# Editing a minibinder against Stage V sporulation protein G

The starting design is a 94-residue minibinder whose fourth strand pairs, backbone to backbone, with a strand of the target, bacterial Stage V sporulation protein G. Its second and third strands face a target helix, while its first two helices touch the target's sheet and a loop.

Target: MDVTDAKVYPVKDSKNKIRAYAHIVLNEALRLSGLKVIEGENGLFVGYPSEKGQDGKYHSLFNPITRESRNIIQDVVLENYERAIAAVL

Starting design: SNAADGITIELEAYRDKGRYYAVLSLYDKDGNMMTMMILRIKSKNPAKAMRKFFKDNPEMLEEFVDSPKELGELTAAILKELDKLAAALAAANQ

In silico complex, binder last:
Amino acid sequence: MDVTDAKVYPVKDSKNKIRAYAHIVLNEALRLSGLKVIEGENGLFVGYPSEKGQDGKYHSLFNPITRESRNIIQDVVLENYERAIAAVL
Amino acid sequence: SNAADGITIELEAYRDKGRYYAVLSLYDKDGNMMTMMILRIKSKNPAKAMRKFFKDNPEMLEEFVDSPKELGELTAAILKELDKLAAALAAANQ
């Protein structure tokens, strides 16, 4: 699995801990949207999107299922976030 | 482990290339994933850092429950599981 692109959209004036939304592109072929960058005191989270279905239950839209894919996505998204924030300063 | 309303909490922590990860996954009673949140930090106990985050920001869990009572129950259960993981990591890091 290769993350061939990532784009991070900082949230202005956030009232919660969500600092940005992101999408990634896998293998130049699949765009996955709805990732969140969440700021904690000691580090940043990447949150994966979910939604409440017609059955009243929350369903993950997508998530990485291997340690390698988790780490690759984490690193690419957070690097792009830090770069985007640095460009605004 | 199980939380209020049949929500299952799964936690994982690991090290990779000088970074430390904590993974929170929530599953409904049928075993379907509700959400995944992954924290990456540079220090050895990501479970401890994640615990502080959810203690200080329980509202980040609101969308997974239907009431303030359920939010309190889910938050408490997540903090309890994070305490166990954080203690295990602290012991392993000795």
């Amino acid at each position: 699995m290769d993350v061939t692109d990532a784009k991070v959209y900082p949230v202005k004036d956030s009232k919660n801990k969500i600092r940005a939304y992101a999408h990634i592109v896998l293998n130049e072929a699949l765009r996955l949207s709805g990732l969140k960058v969440i700021e904690g005191e000691n580090g940043l989270f990447v949150g994966y999107p979910s939604e409440k279905g017609q059955d009243g239950k929350y369903h993950s839209l997508f998530n990485p299922i291997t340690r390698e894919s988790r780490n690759i996505i984490q690193d690419v998204v957070l690097e792009n976030y830090e770069r985007a924030i640095a460009a605004v300063l | 482990s199980n939380a209020a309303d049949g929500i299952t909490i799964e936690l994982e922590a690991y090290r990779d290339k000088g970074r430390y990860y904590a993974v929170l996954s929530l599953y409904d009673k049928d075993g379907n994933m509700m959400t995944m949140m992954i924290l990456r930090i540079k220090s050895k106990n990501p479970a401890k850092a994640m615990r502080k985050f959810f203690k200080d920001n329980p509202e980040m869990l609101e969308e997974f429950v239907d009431s303030p009572k359920e939010l309190g129950e889910l938050t408490a259960a997540i903090l309890k599981e994070l305490d166990k993981l954080a203690a295990a990591l602290a012991a392993a890091n000795q």

All structures and outcomes here are computed, and none is confirmed by measurement. Each design is ranked by predicted binding against the reference, the best design so far.

## Y to W at position 14, M to I at position 50

Q: How do a larger ring and a branched side chain fare?

A: The design ranks far lower, with no reliable pose. Binder Y14 packs on target R67 and N71 and hydrogen-bonds to N71, while binder M50 touches target F45. Either new shape could fit poorly.

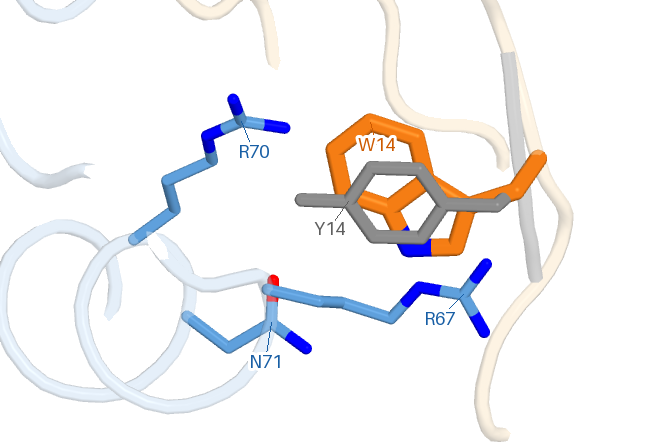
Y to W at position 14, overlaid on the earlier pose near target R67, R70 and N71, with the old side chain gray, the new orange and target residues blue. Only one of the repeated predictions is pictured each time, with dashes for its possible hydrogen bonds; only those that persist from model to model count as bonds in the text.

## K to R at position 42, L to E at position 89

Q: What comes of editing a binder loop and the third helix?

A: This design ranks higher and becomes the reference. Neither position holds a steady target contact before or after, so contacts do not explain the gain.

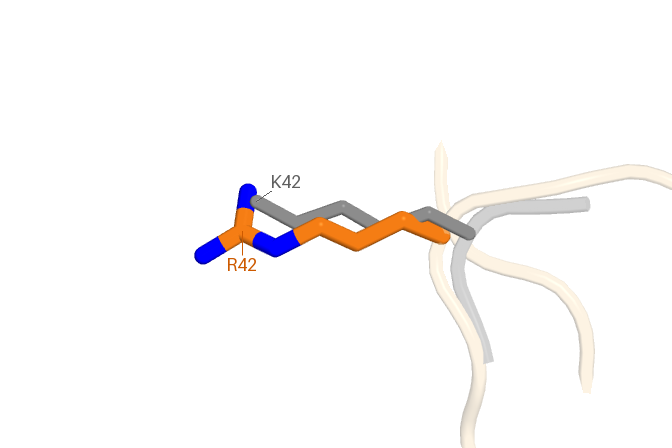
K to R at position 42, with no target residue close enough to draw.

## R to K at position 40, F to W at position 53

Q: What if charge and aromatic character stay but the shapes change?

A: It ranks far lower and has no dependable pose. Binder R40, on the pairing strand, makes a salt bridge with target D75. Binder F53, in the first helix, nestles against target K17, I38, G40 and F45. Lysine's shorter reach or tryptophan's bulk may be responsible.

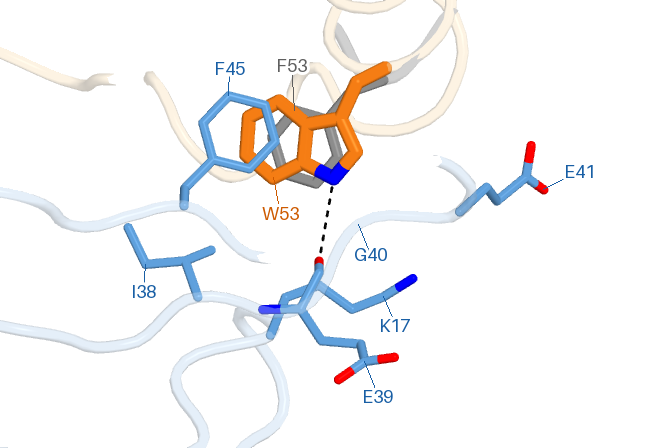
F to W at position 53, near target K17, I38, G40 and F45.

## Y to E at position 14, Y to T at position 21

Q: Can smaller polar residues replace these sheet tyrosines?

A: The pair ranks far lower, leaving the pose uncertain. Both binder rings lie on target N71, and binder Y21 also hydrogen-bonds to target D75. Removing both probably strips too much surface from beside the target helix.

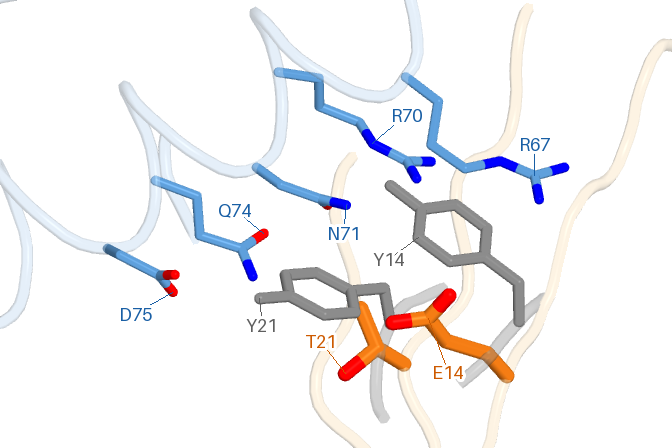
Y to E at position 14 and Y to T at position 21, near target R67, N71 and D75.

## L to M at position 39, R to E at position 40

Q: How does the pairing strand take a flexible side chain and a reversed charge?

A: It ranks far lower, without a trustworthy pose. Binder L39 rests on target G43 and F45. Binder E40 would trade attraction to target D75 for repulsion, a plausible cause, though the edits are not separated.

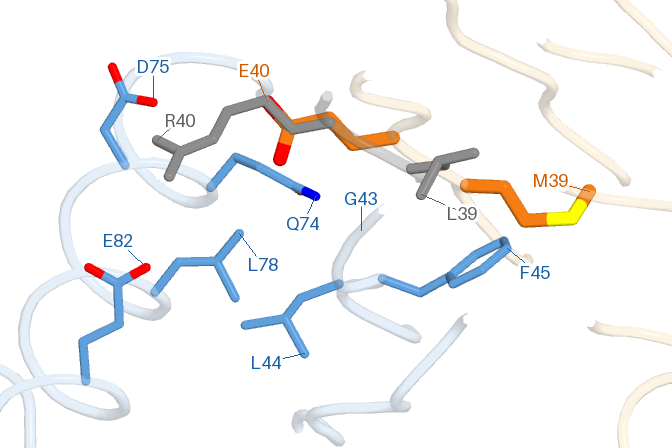
L to M at position 39 and R to E at position 40, overlaid on the earlier pose near target F45 and D75.

## I to M at position 38, S to K at position 43

Q: What about longer side chains on the pairing strand and the following loop?

A: The result ranks higher, and both edits carry forward. Binder M38 keeps the backbone bond to target V46 and its packing on R70 and Q74, exchanging Y48 for N71. Target R70 gains contacts with binder Y14 and M36. Flexible methionine may suit the helix better, but binder K43 could contribute despite having no steady contact.

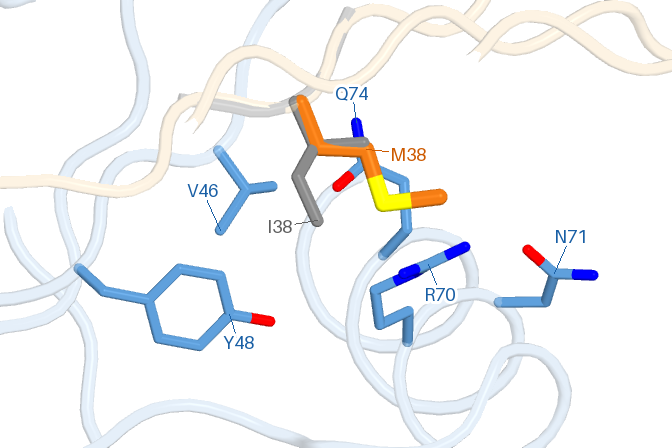
I to M at position 38, near target V46, Y48, R70, N71 and Q74.

## Y to Q at position 14, D to Y at position 66

Q: What if the sheet loses a ring and a loop gains one?

A: This ranks far lower, and no clear pose emerges. Binder Y14 now hydrogen-bonds to target R70 and N71, whereas binder D66 has no steady partner. Glutamine can hydrogen-bond but lacks the flat ring, which may matter.

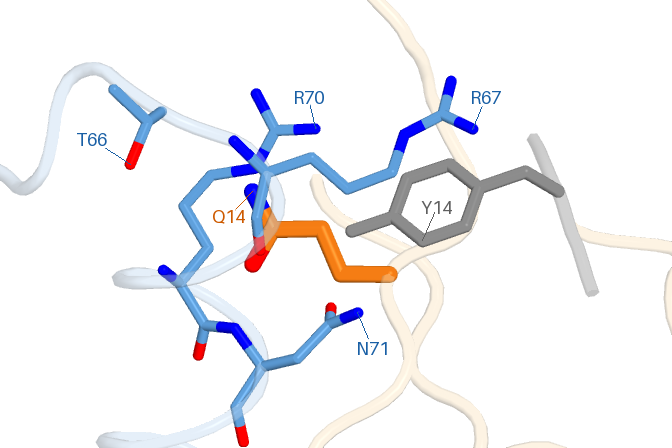
Y to Q at position 14, overlaid on the earlier pose near target R67, R70 and N71.

## E to V at position 63, D to E at position 66

Q: How do edits in and after the second helix compare?

A: They rank far lower, with the pose unresolved. Binder E63 leans on target Y58, which short valine might not reach. That seems a thin explanation for so large a drop.

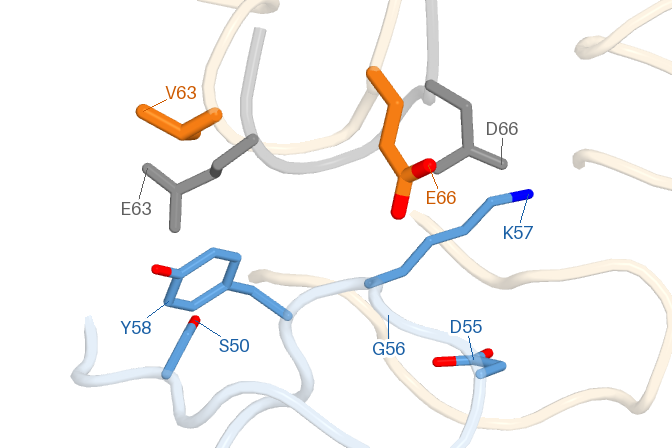
E to V at position 63 and D to E at position 66, overlaid on the earlier pose near target K57 and Y58.

## M to S at position 38, L to P at position 39

Q: What do serine and proline do on the pairing strand?

A: The design ranks far lower and cannot be placed reliably. Binder M38 packs against the target helix, and L39 against target G43, L44 and F45. Serine offers little surface, and proline tends to disrupt strands.

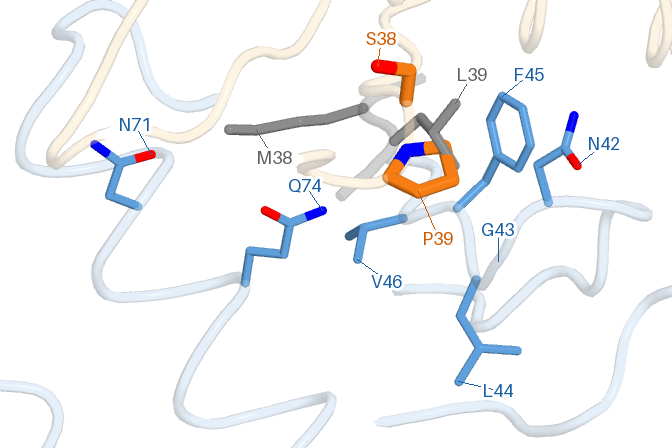
M to S at position 38 and L to P at position 39, near target F45, V46 and Q74.

## L to E at position 39

Q: What does a charge do at this strand position?

A: Alone, it ranks far lower. Binder E39 still touches target F45 and bonds to the N42 backbone, but leucine's packing on G43 and L44 disappears. So does the backbone bond from binder R40 to target L44. Salt bridges gained elsewhere apparently cannot offset weaker strand pairing.

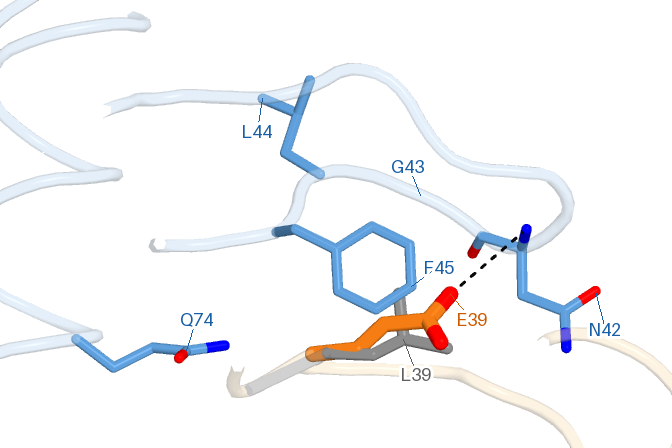
L to E at position 39, near target N42, G43, L44 and F45.

## M to Q at position 60, F to Q at position 64

Q: What happens when the second helix becomes more polar?

A: It ranks far lower. Binder position 60 trades packing on target K17 and I38 for a bond to the N16 backbone, and binder Q64 only grazes target Y58, where phenylalanine packed. This face seems to need nonpolar cover.

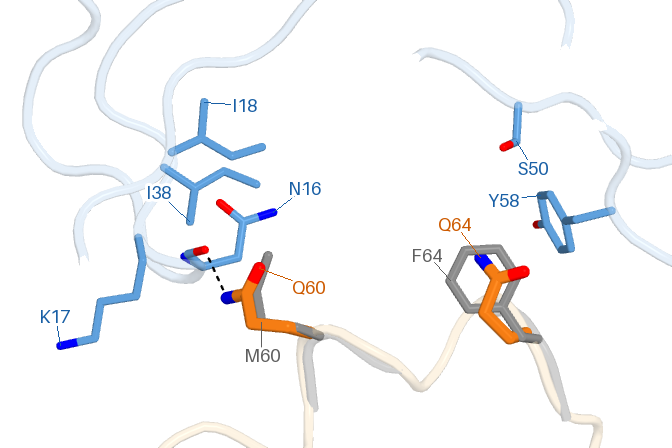
M to Q at position 60 and F to Q at position 64, near target N16, I38 and Y58.

## I to S at position 41

Q: How does a small polar residue fare at the pairing strand's end?

A: It ranks higher, giving a new reference. Both side chains merely brush target N42 and G43, but neighbouring binder R42 now bonds to the backbone of target E41 and N42. Serine may let the loop settle closer.

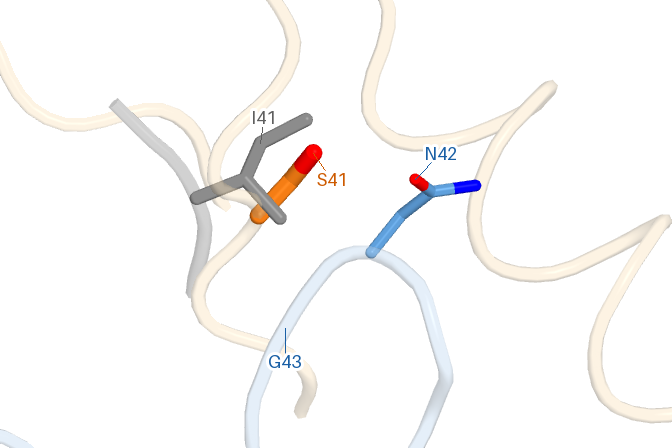
I to S at position 41, near target N42 and G43.

## Y to L at position 14, M to K at position 37

Q: What follows from a leucine and a lysine in the sheet?

A: Together they rank far lower. Binder L14 keeps target R67 but loses the hydrogen bonds to R70 and N71, and binder R40 loses its bridge to target D75. Binder position 37 hardly touches the target either way, so the missing tyrosine is the likelier cause.

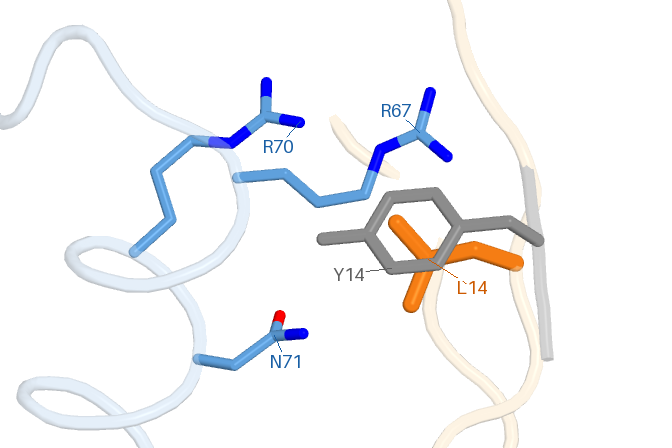
Y to L at position 14, near target R67, R70 and N71.

## L to T at position 39, D to K at position 56

Q: What about a smaller strand residue with a charge swap in the first helix?

A: The combination ranks far lower. Binder K56 turns repulsion from target E41 into a salt bridge. However, binder T39 stops packing on target G43 and L44, and binder R40 loses its bonds to target L44 and E82. Strand pairing again appears to outweigh a new bridge.

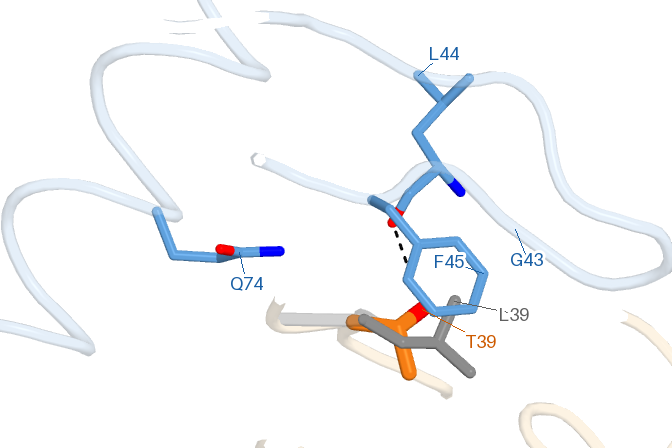
L to T at position 39, near target G43, L44 and F45.

## R to M at position 40

Q: Can a long neutral side chain stand in for arginine?

A: This single edit ranks far lower, with no settled pose. Binder R40 bridges target D75 and E82 while lying on L78. Methionine could supply packing but no charge, suggesting that the bridges matter.

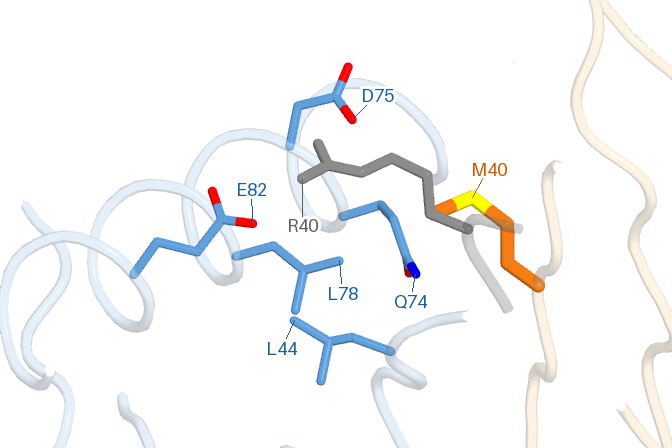
R to M at position 40, overlaid on the earlier pose near target D75, L78 and E82.

## A to F at position 49

Q: What does added bulk do in the first helix?

A: It ranks lower. Alanine scarcely reaches target N42, while binder F49 packs on E41 and N42. Binder R42 loses its bond to the target E41 backbone, so the ring may crowd that loop.

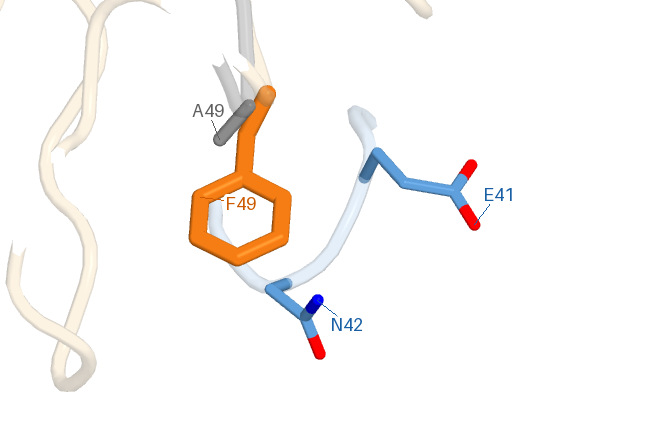
A to F at position 49, near target E41 and N42.

## M to Q at position 36

Q: How does a polar residue of similar length fare on the pairing strand?

A: Glutamine ranks far lower. Binder Q36 keeps the backbone bond and packing with target Y48, but loses methionine's contacts with N63, P64 and R70. An amide probably suits this pocket poorly.

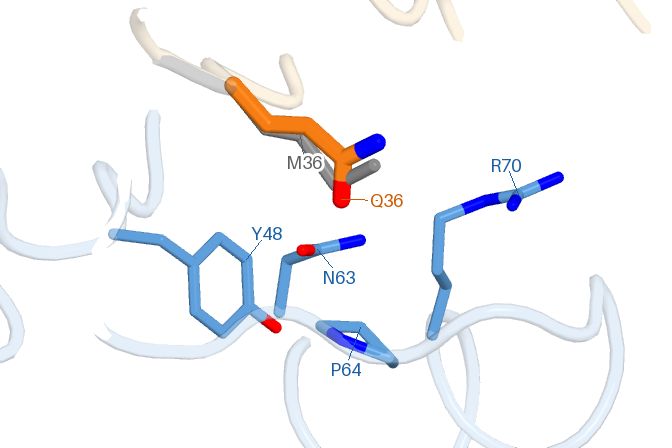
M to Q at position 36, near target Y48, N63, P64 and R70.

## M to I at position 36, N to W at position 57

Q: What about a branched residue there, plus a ring in a loop?

A: This design ranks lower. Binder I36 also retains only target Y48, while binder W57 touches target K17 as asparagine did. Reach, as well as nonpolar character, seems to count at position 36.

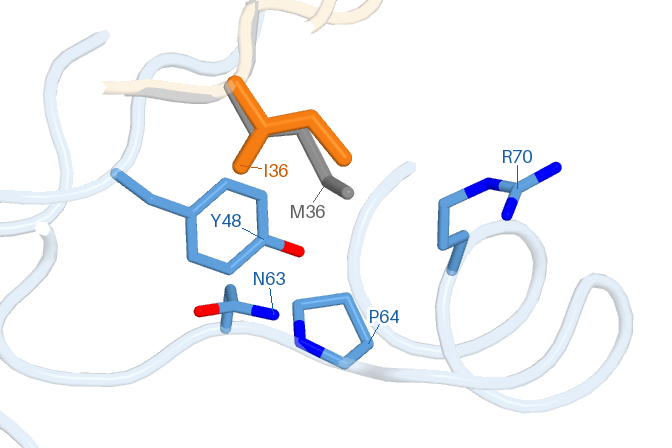
M to I at position 36, near target Y48, N63, P64 and R70.

## M to V at position 37, E to I at position 63

Q: How do branched residues fare on the pairing strand and second helix?

A: They rank lower. Binder V37 packs on target F45 and G47, which methionine only skims, and binder I63 keeps target Y58. Binder F54 loses target F45, but the contacts give no clear cause.

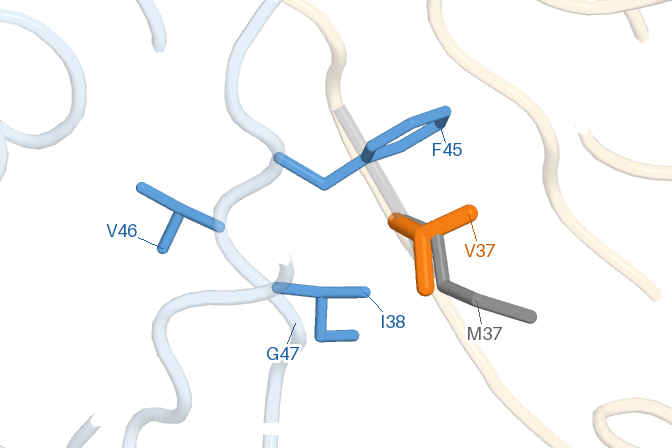
M to V at position 37, near target F45 and G47.

## The overall best design

The best design ranks far higher than the start and has a confidently predicted interface. It carries I to M at position 38, I to S at position 41, K to R at position 42, S to K at position 43 and L to E at position 89.

Final design: SNAADGITIELEAYRDKGRYYAVLSLYDKDGNMMTMMMLRSRKKNPAKAMRKFFKDNPEMLEEFVDSPKELGELTAAILKELDKLAAAEAAANQ

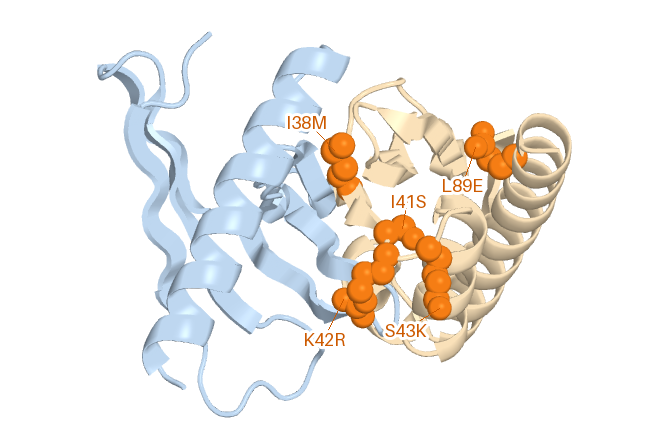
The final complex, with the target pale blue, the binder pale orange and side chains changed from the start as orange spheres.

## What this target wants

The predictions favor a binder strand paired with target L44, V46 and Y48. Along it, they favor long, nonpolar methionine at binder position 36, leucine at 39 against target F45, and arginine at 40 between target D75 and E82. Small serine at 41 appears to help the next loop engage target N42.

Evidence from paired edits is less certain. It favors methionine at binder position 38 and tyrosines at 14 and 21 against the target helix, with nonpolar F53, M60 and F64 covering the target's sheet.

The predictions argue against polar residues at binder positions 36 and 39, losing the charge at 40, and bulk at 49. New salt bridges do not rescue designs that give up strand pairing.